The target is the molybdopterin synthase sulfur carrier subunit.

Target sequence: MNVRYFAAARAAAGVDEERFELPAGSTVESLLAAVLDVERPGPPAGTPPLDRILARSSFLLNEVAVRDRTTVLAAGDVVDVLPPFAGG

Starting binder sequence: SEALKRLMRESLAAYLRVKDDIFDGFFAQMGQMDVDAMSPQEQADTMEVLRIILRYLQSRLAQ

The two are predicted to dock like this:
């Protein structure tokens, strides 16, 4: 499956998109744990760490809102990470 | 910033028709934003996320 990062999530992840290979039966929650397990440079100055961003983010699975993080994923799935807006 | 303000109005209109509670927080935060105080990068980031949300909301309205 692929994860697409937007806005602050892109800055914190350091990439626009990543591919993950996870076992059958993996969930959105499993995917988010895998995302946080990737070794990355620290976030740029002024950008919260990725774990904090993900905790406050909404997600789309194949362009449909994810309401339950126990939703099971398939290999071709695309998850969009939509962080909260930057506060002014 | 006029493009962002237009997108904010369009997405809010769609949101009010769909009433999808997953985005309640986004639209509450959006109502408190001062667009003219935002940096160009903050505006671009906001537009990027709003376009994705608007696309989702429009697909819900088409059903």

Everything said here about binding rests on prediction: structures and outcomes alike are computed, not measured.

The first candidate, Phe26Trp, looks in the prediction like neither a better nor a worse binder than its parent, the starting design. Phe26, in the binder's second helix, rests against target Phe85. The indole keeps that contact, reaches target Pro84 and hydrogen-bonds to the backbone of Pro83. Meanwhile binder Gln29 and Leu50 lose their holds on Phe85, which may cancel the gain. The parent stays.

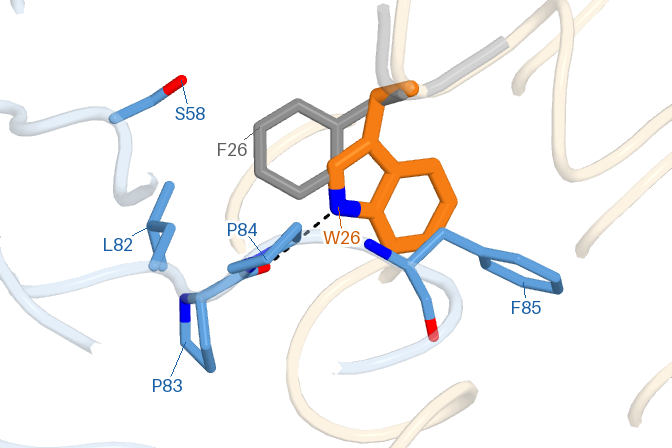
Phe26Trp beside target Pro83, Pro84 and Phe85, with the old side chain gray, the new one orange and target residues blue. Only one of the repeated predictions is pictured each time, with dashes for its possible hydrogen bonds; the text counts only contacts that most of the models share.

Computationally, the candidate carrying Gln29Asn and Glu42Lys binds comparably to the parent. In the second helix, Gln29 lies against target Phe85 and hydrogen-bonds to its backbone, whereas the shorter asparagine makes no lasting contact. Position 42, in the third helix, only grazes the target's C-terminal tail with either charge. The Gln29 bond seems dispensable in this pairing, and neither replacement is kept.

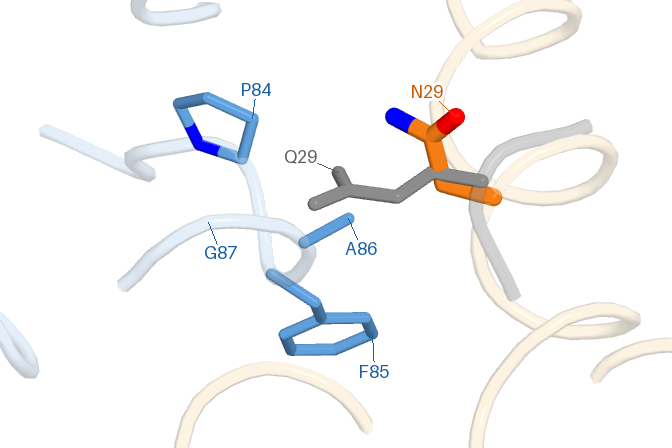
Gln29Asn with target Pro84, Phe85, Ala86 and Gly87.

The binder bearing Gln29Phe and Arg55Tyr is predicted to stick to the target less well than the parent. Phe29 gives up the backbone hydrogen bond and lies against target Phe85 and Ala86. In the third helix, Tyr55 touches target Glu63 but cannot reproduce the arginine's salt bridge. Either replacement could be responsible.

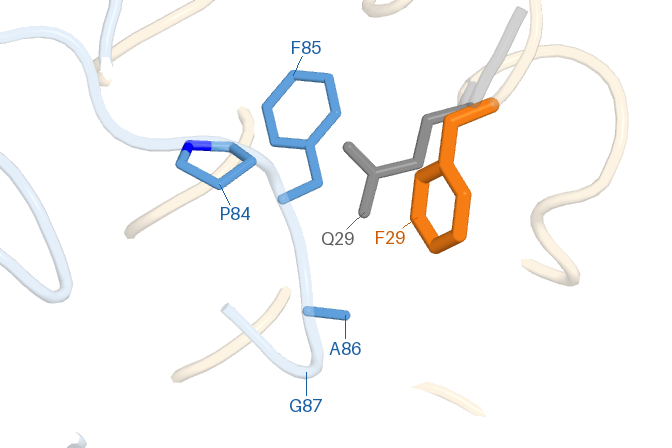
Gln29Phe with target Pro84, Phe85, Ala86 and Gly87.

Given Asp20Glu, predicted binding stays level. This binder loop residue forms a salt bridge with target Arg67, and the longer acid does the same. Binder Val49 loses touch with target Leu82, and binder Arg55 loses its bridge to Glu63, at no evident cost. The parent keeps its aspartate.

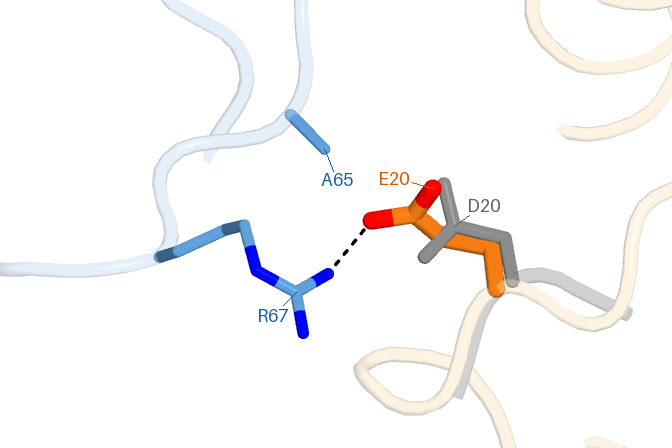
Asp20Glu near target Ala65 and Arg67.

Next comes Asp20Tyr, which diminishes modelled binding. The neutral ring only brushes target Arg67, and binder Phe23, Met30 and Val49 lose nonpolar contacts around target Leu82 and Phe85. Set beside the glutamate, this suggests that a negative charge here matters more than its exact reach.

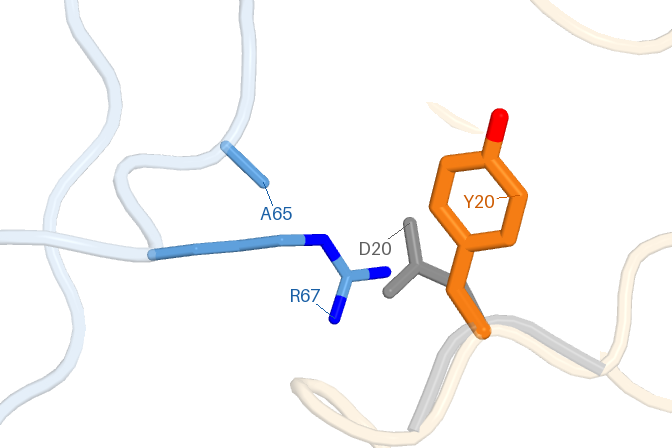
Asp20Tyr near target Ala65 and Arg67.

For Asp21Tyr with Ile22Tyr, the prediction is unaltered binding. In the same binder loop, position 21 gives up its own salt bridge to target Arg67. Tyr22 keeps the isoleucine's contacts with target Ala65 and Arg67, spreads onto Ser58 and Val66, and hydrogen-bonds to the backbone of Phe59 and Val66. Gain and loss may balance, and the pair is not carried forward.

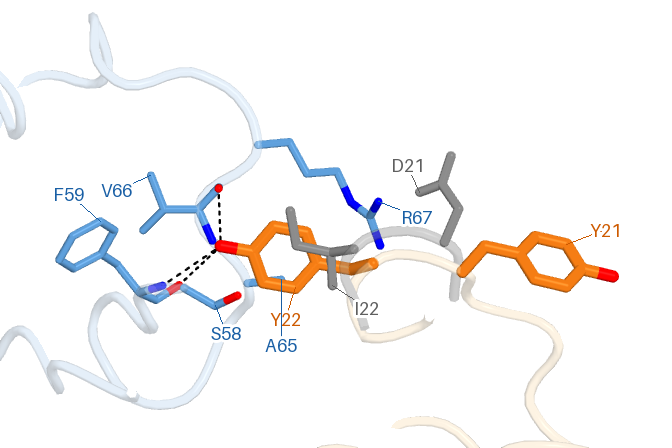
Ile22Tyr and Asp21Tyr with target Ser58, Phe59, Ala65, Val66 and Arg67.

The modelled Asp45Ser candidate looks like a worse binder than the parent. Both side chains, in the third helix, touch target Ala7, but with serine the nearby binder Glu48 loses its hydrogen bond to the Ala7 backbone. That bond also disappears harmlessly with Gln29Asn and Glu42Lys, so the contacts do not fully explain the result. Removing a negative charge near target Arg10 may contribute.

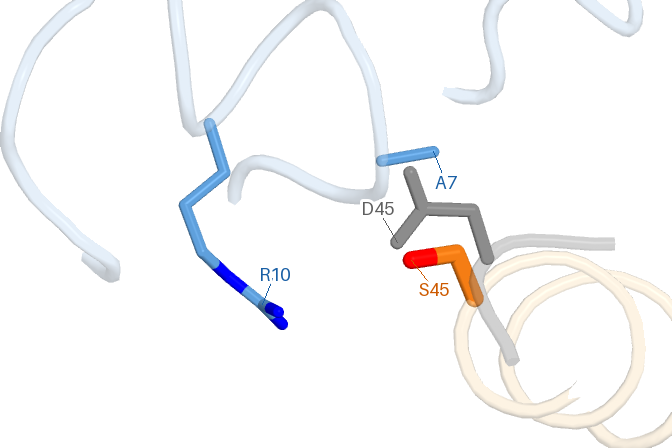
Asp45Ser with target Ala7 and Arg10.

In the computation, the candidate carrying Asp45Met and Val49Trp binds far less favorably than the parent. It cannot be placed reliably on the target, so there are no new contacts to read. In the parent's third helix, Asp45 meets target Ala7, and Val49 fits against target Leu82 and Phe85. Tryptophan may be too large for that space, though its effect cannot be separated from the loss of the acid.

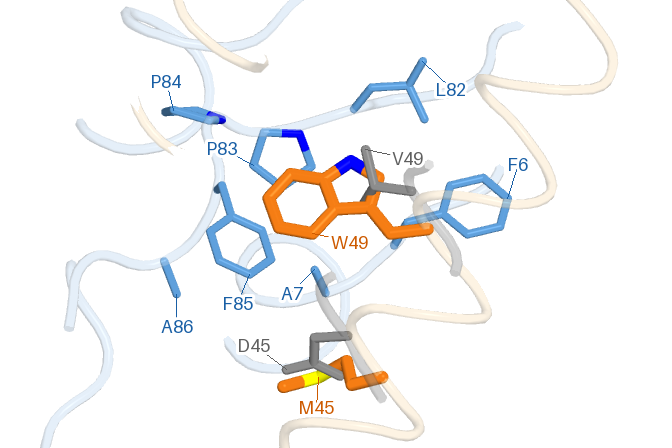
Val49Trp and Asp45Met with target Phe6, Ala7 and the stretch from Leu82 to Ala86.

The binder bearing Gln29Trp is expected to hold the target less well than the parent. The indole lies against target Pro84 and Phe85 without the glutamine's backbone hydrogen bond. Since the asparagine candidate loses that bond without penalty, aromatic bulk is the likelier trouble, a reading that also fits the Gln29Phe candidate.

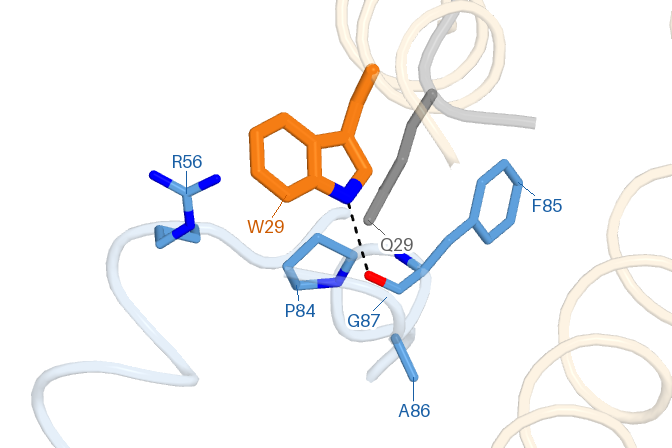
Gln29Trp with target Arg56, Pro84, Phe85 and Ala86.

With Leu50Pro, computed binding holds steady. Proline touches target Phe85 as the leucine does, while contacts shift elsewhere: binder Phe23 trades target Leu82 for Ala65, and binder Asp45 and Arg55 let go of Ala7 and Glu63. Proline usually strains a helix, yet the third helix appears to tolerate it here. Leucine is retained.

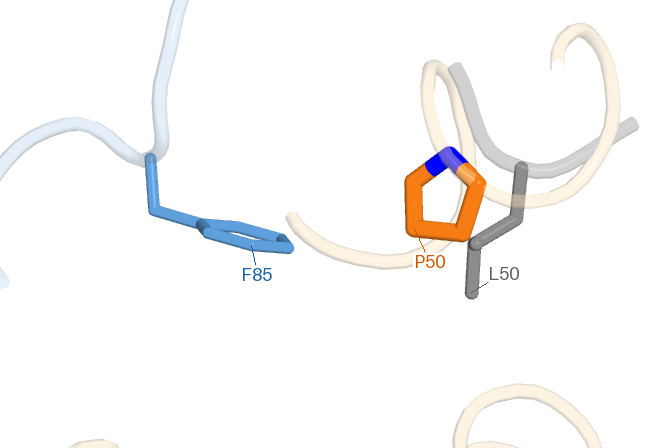
Leu50Pro beside target Phe85.

The next replacement is Glu48Trp, and predicted binding is greatly diminished by it. From the third helix, Glu48 leans on target Phe6, hydrogen-bonds to the backbone of Ala7 and forms a salt bridge with Arg10. Tryptophan keeps only the Phe6 contact. A large ring is apparently a poor substitute for a carboxylate that can pair with both a backbone amide and an arginine.

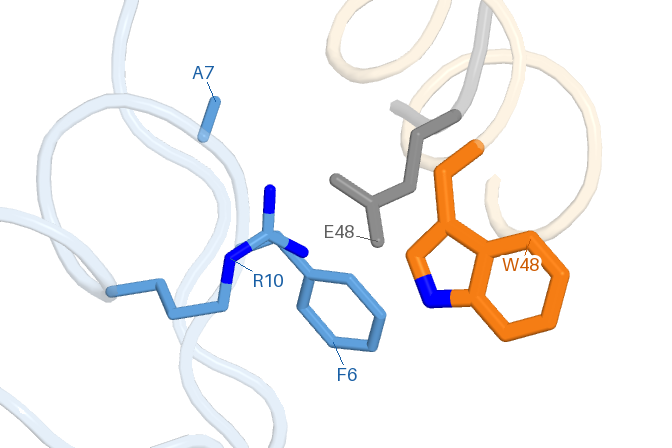
Glu48Trp with target Phe6, Ala7 and Arg10.

Modelling Ile22Val with Thr46Val gives unchanged binding. The smaller Val22 still meets target Ala65 and Arg67, and Val46, in the third helix, touches target Phe85 just as the similarly shaped threonine does. Neither the extra methyl group nor the hydroxyl seems essential, and the parent stands.

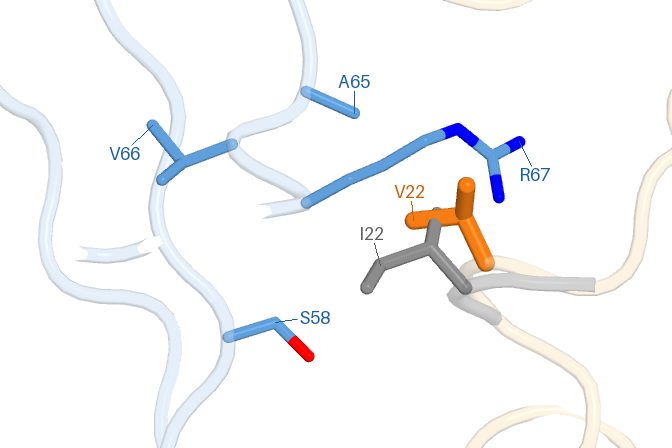
Ile22Val with target Ser58, Ala65, Val66 and Arg67.

The candidate with Phe26Tyr and Glu48Lys looks, as modelled, no better and no worse than the parent. Lys48 loses the glutamate's polar bonds and merely skims target Phe6. Tyr26, however, spreads over target Ser58 and the stretch from Leu82 to Phe85, hydrogen-bonding to the backbone of Ser58, Leu82 and Pro83. Given the cost of Glu48Trp, the tyrosine may be making up for a loss at position 48, but neither replacement is tested alone or kept.

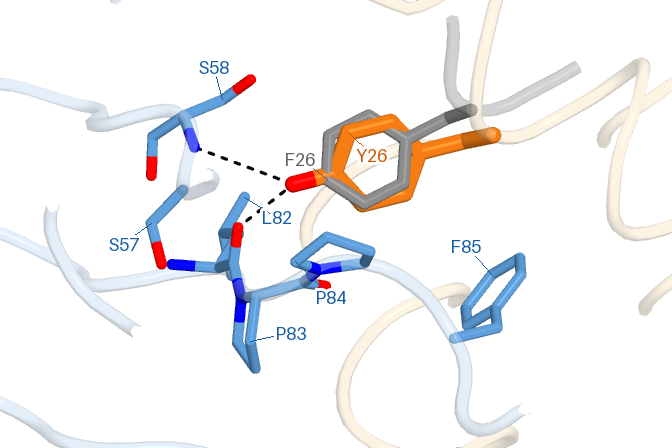
Phe26Tyr with target Ser58, Leu82, Pro83, Pro84 and Phe85.

Computationally, the binder carrying Asp21Ser and Asp45Glu binds on a par with the parent, which stays in place. Ser21 drops the salt bridge to target Arg67, although binder Tyr56 picks up a hydrogen bond to that arginine. Glu45 still touches target Ala7. Binder Glu48 loses its backbone bond here too, which supports charge as the relevant difference between glutamate and serine at position 45.

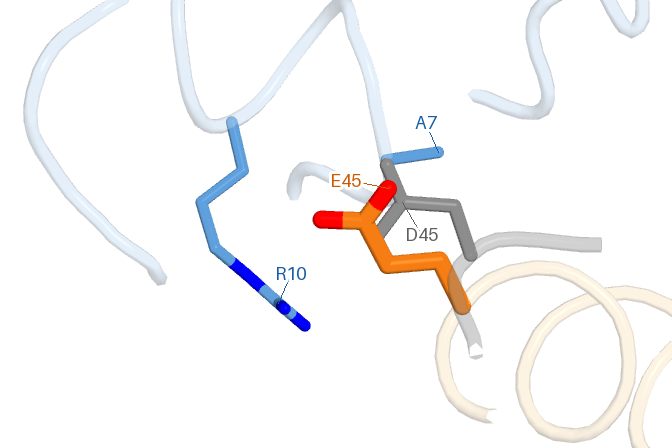
Asp45Glu with target Ala7 and Arg10.

The candidate bearing Met30Ile is predicted to stick as well as the parent. Either side chain reaches target Phe85 from the second helix, and no other contact changes. A branched hydrophobic residue seems to serve as well as a flexible one, and methionine remains.

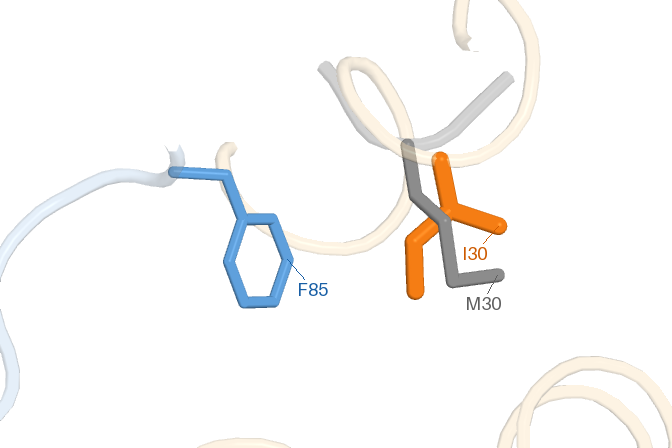
Met30Ile beside target Phe85.

Given Asp45Gln and Glu48Met, predicted binding drops sharply. Gln45 leaves target Ala7 to touch Phe6 and hydrogen-bond to Arg10, while Met48 retains only the Phe6 contact. Both acids are now gone from this part of the binder, and a neutral hydrogen bond to Arg10 probably cannot replace the salt bridge. How the loss divides between the replacements is unknown.

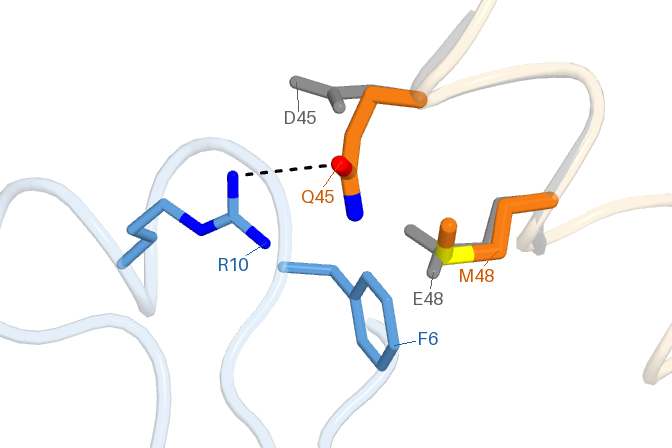
Glu48Met and Asp45Gln with target Phe6 and Arg10, the old binder superimposed on the new pose.

Here the replacement is Ile52Pro, and modelled binding is enhanced by it. Proline, in the third helix, contacts target Phe6 and Leu82, as isoleucine does. Binder Val49 gains a contact with target Pro83, and binder Phe23 moves from Leu82 to Ala65. The compact ring, or a bend in the helix, may let the binder seat differently, but the contacts alone do not account for the gain. This candidate becomes the parent.

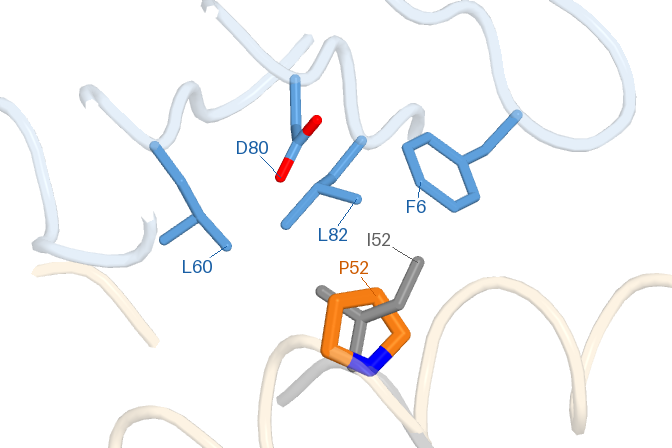
Ile52Pro with target Phe6, Leu60, Asp80 and Leu82.

For Phe26His with Ser59Arg, the prediction is improved binding. In the Pro52 parent, Phe26 lies broadly across target Ser58 and Leu82 through Phe85. Histidine covers less, touching Pro83 and Phe85, but adds a hydrogen bond to the Pro83 backbone. In the third helix, Ser59 has no lasting partner, whereas arginine reaches target Glu63 to form a salt bridge. Binder Phe23 also regains Leu82. Either replacement, or both, could supply the benefit, and both pass into the new parent.

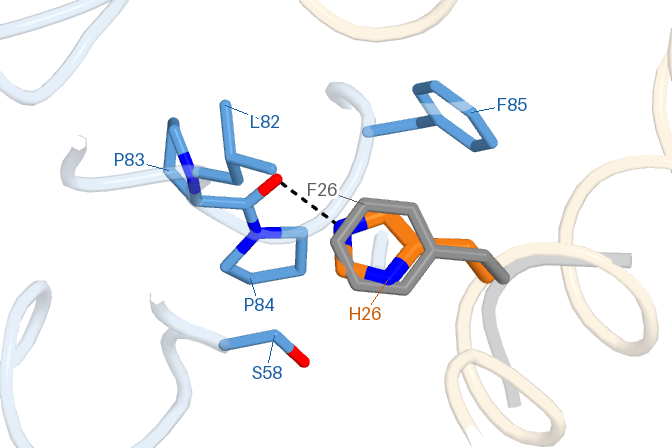
Phe26His with target Ser58, Leu82, Pro83, Pro84 and Phe85.

The Glu48Pro candidate looks in the prediction like a worse binder than this parent. Proline makes only glancing contact with target Phe6 and offers nothing to the Ala7 backbone or to Arg10. Losing the carboxylate is again a plausible cause, perhaps compounded by another proline a turn away from binder Pro52. The glutamate stays.

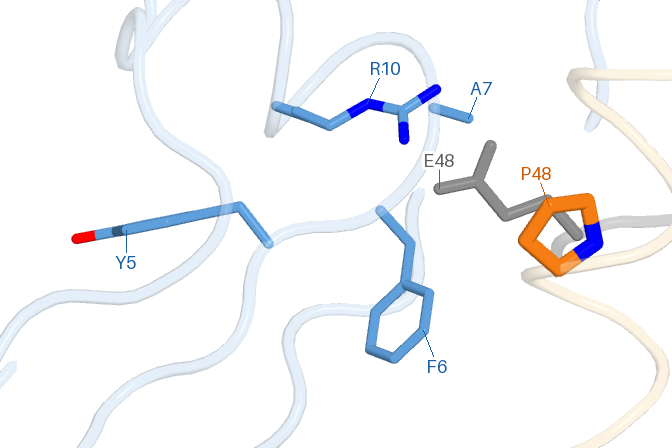
Glu48Pro with target Tyr5, Phe6, Ala7 and Arg10.

The best design of the series carries Phe26His, Ile52Pro and Ser59Arg. It is predicted to bind far better than the starting design, and its interface is modelled with confidence.

Final binder sequence: SEALKRLMRESLAAYLRVKDDIFDGHFAQMGQMDVDAMSPQEQADTMEVLRPILRYLQRRLAQ

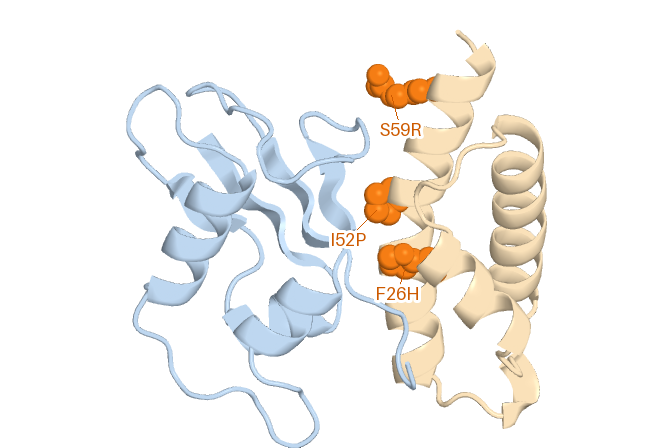
The whole final complex, with the target pale blue, the binder pale orange and the side chains that differ from the start as orange spheres.

The predictions favor a binder with a nonpolar center and matching charges around it. Target Phe85 is surrounded by binder His26, Gln29, Met33, Thr46, Val49 and Leu50, with His26 and Gln29 also hydrogen-bonding to the backbone of the target's tail. Binder Phe23, Pro52 and Tyr56 together cover target Phe6, Leu60, Val64, Ala65 and Leu82. Proline is preferred to isoleucine at binder position 52, though it brings no gain at 50. Position 26 accepts several aromatic rings, and conservative hydrophobic replacements are tolerated at 22, 30 and 46.

Around that center, the predictions favor glutamate at binder position 48 for target Arg10 and the Ala7 backbone, an acid nearby at 45, and another at 20 for target Arg67. The acid at 21 appears more expendable, at least in the pairs tried. Arginines at binder positions 55 and 59 suit target Glu63, although neither is tested in isolation. The predictions argue against stripping the negative charge from 20, 45 or 48, against an aromatic ring at 29 and, less certainly, against a bulky side chain at 49.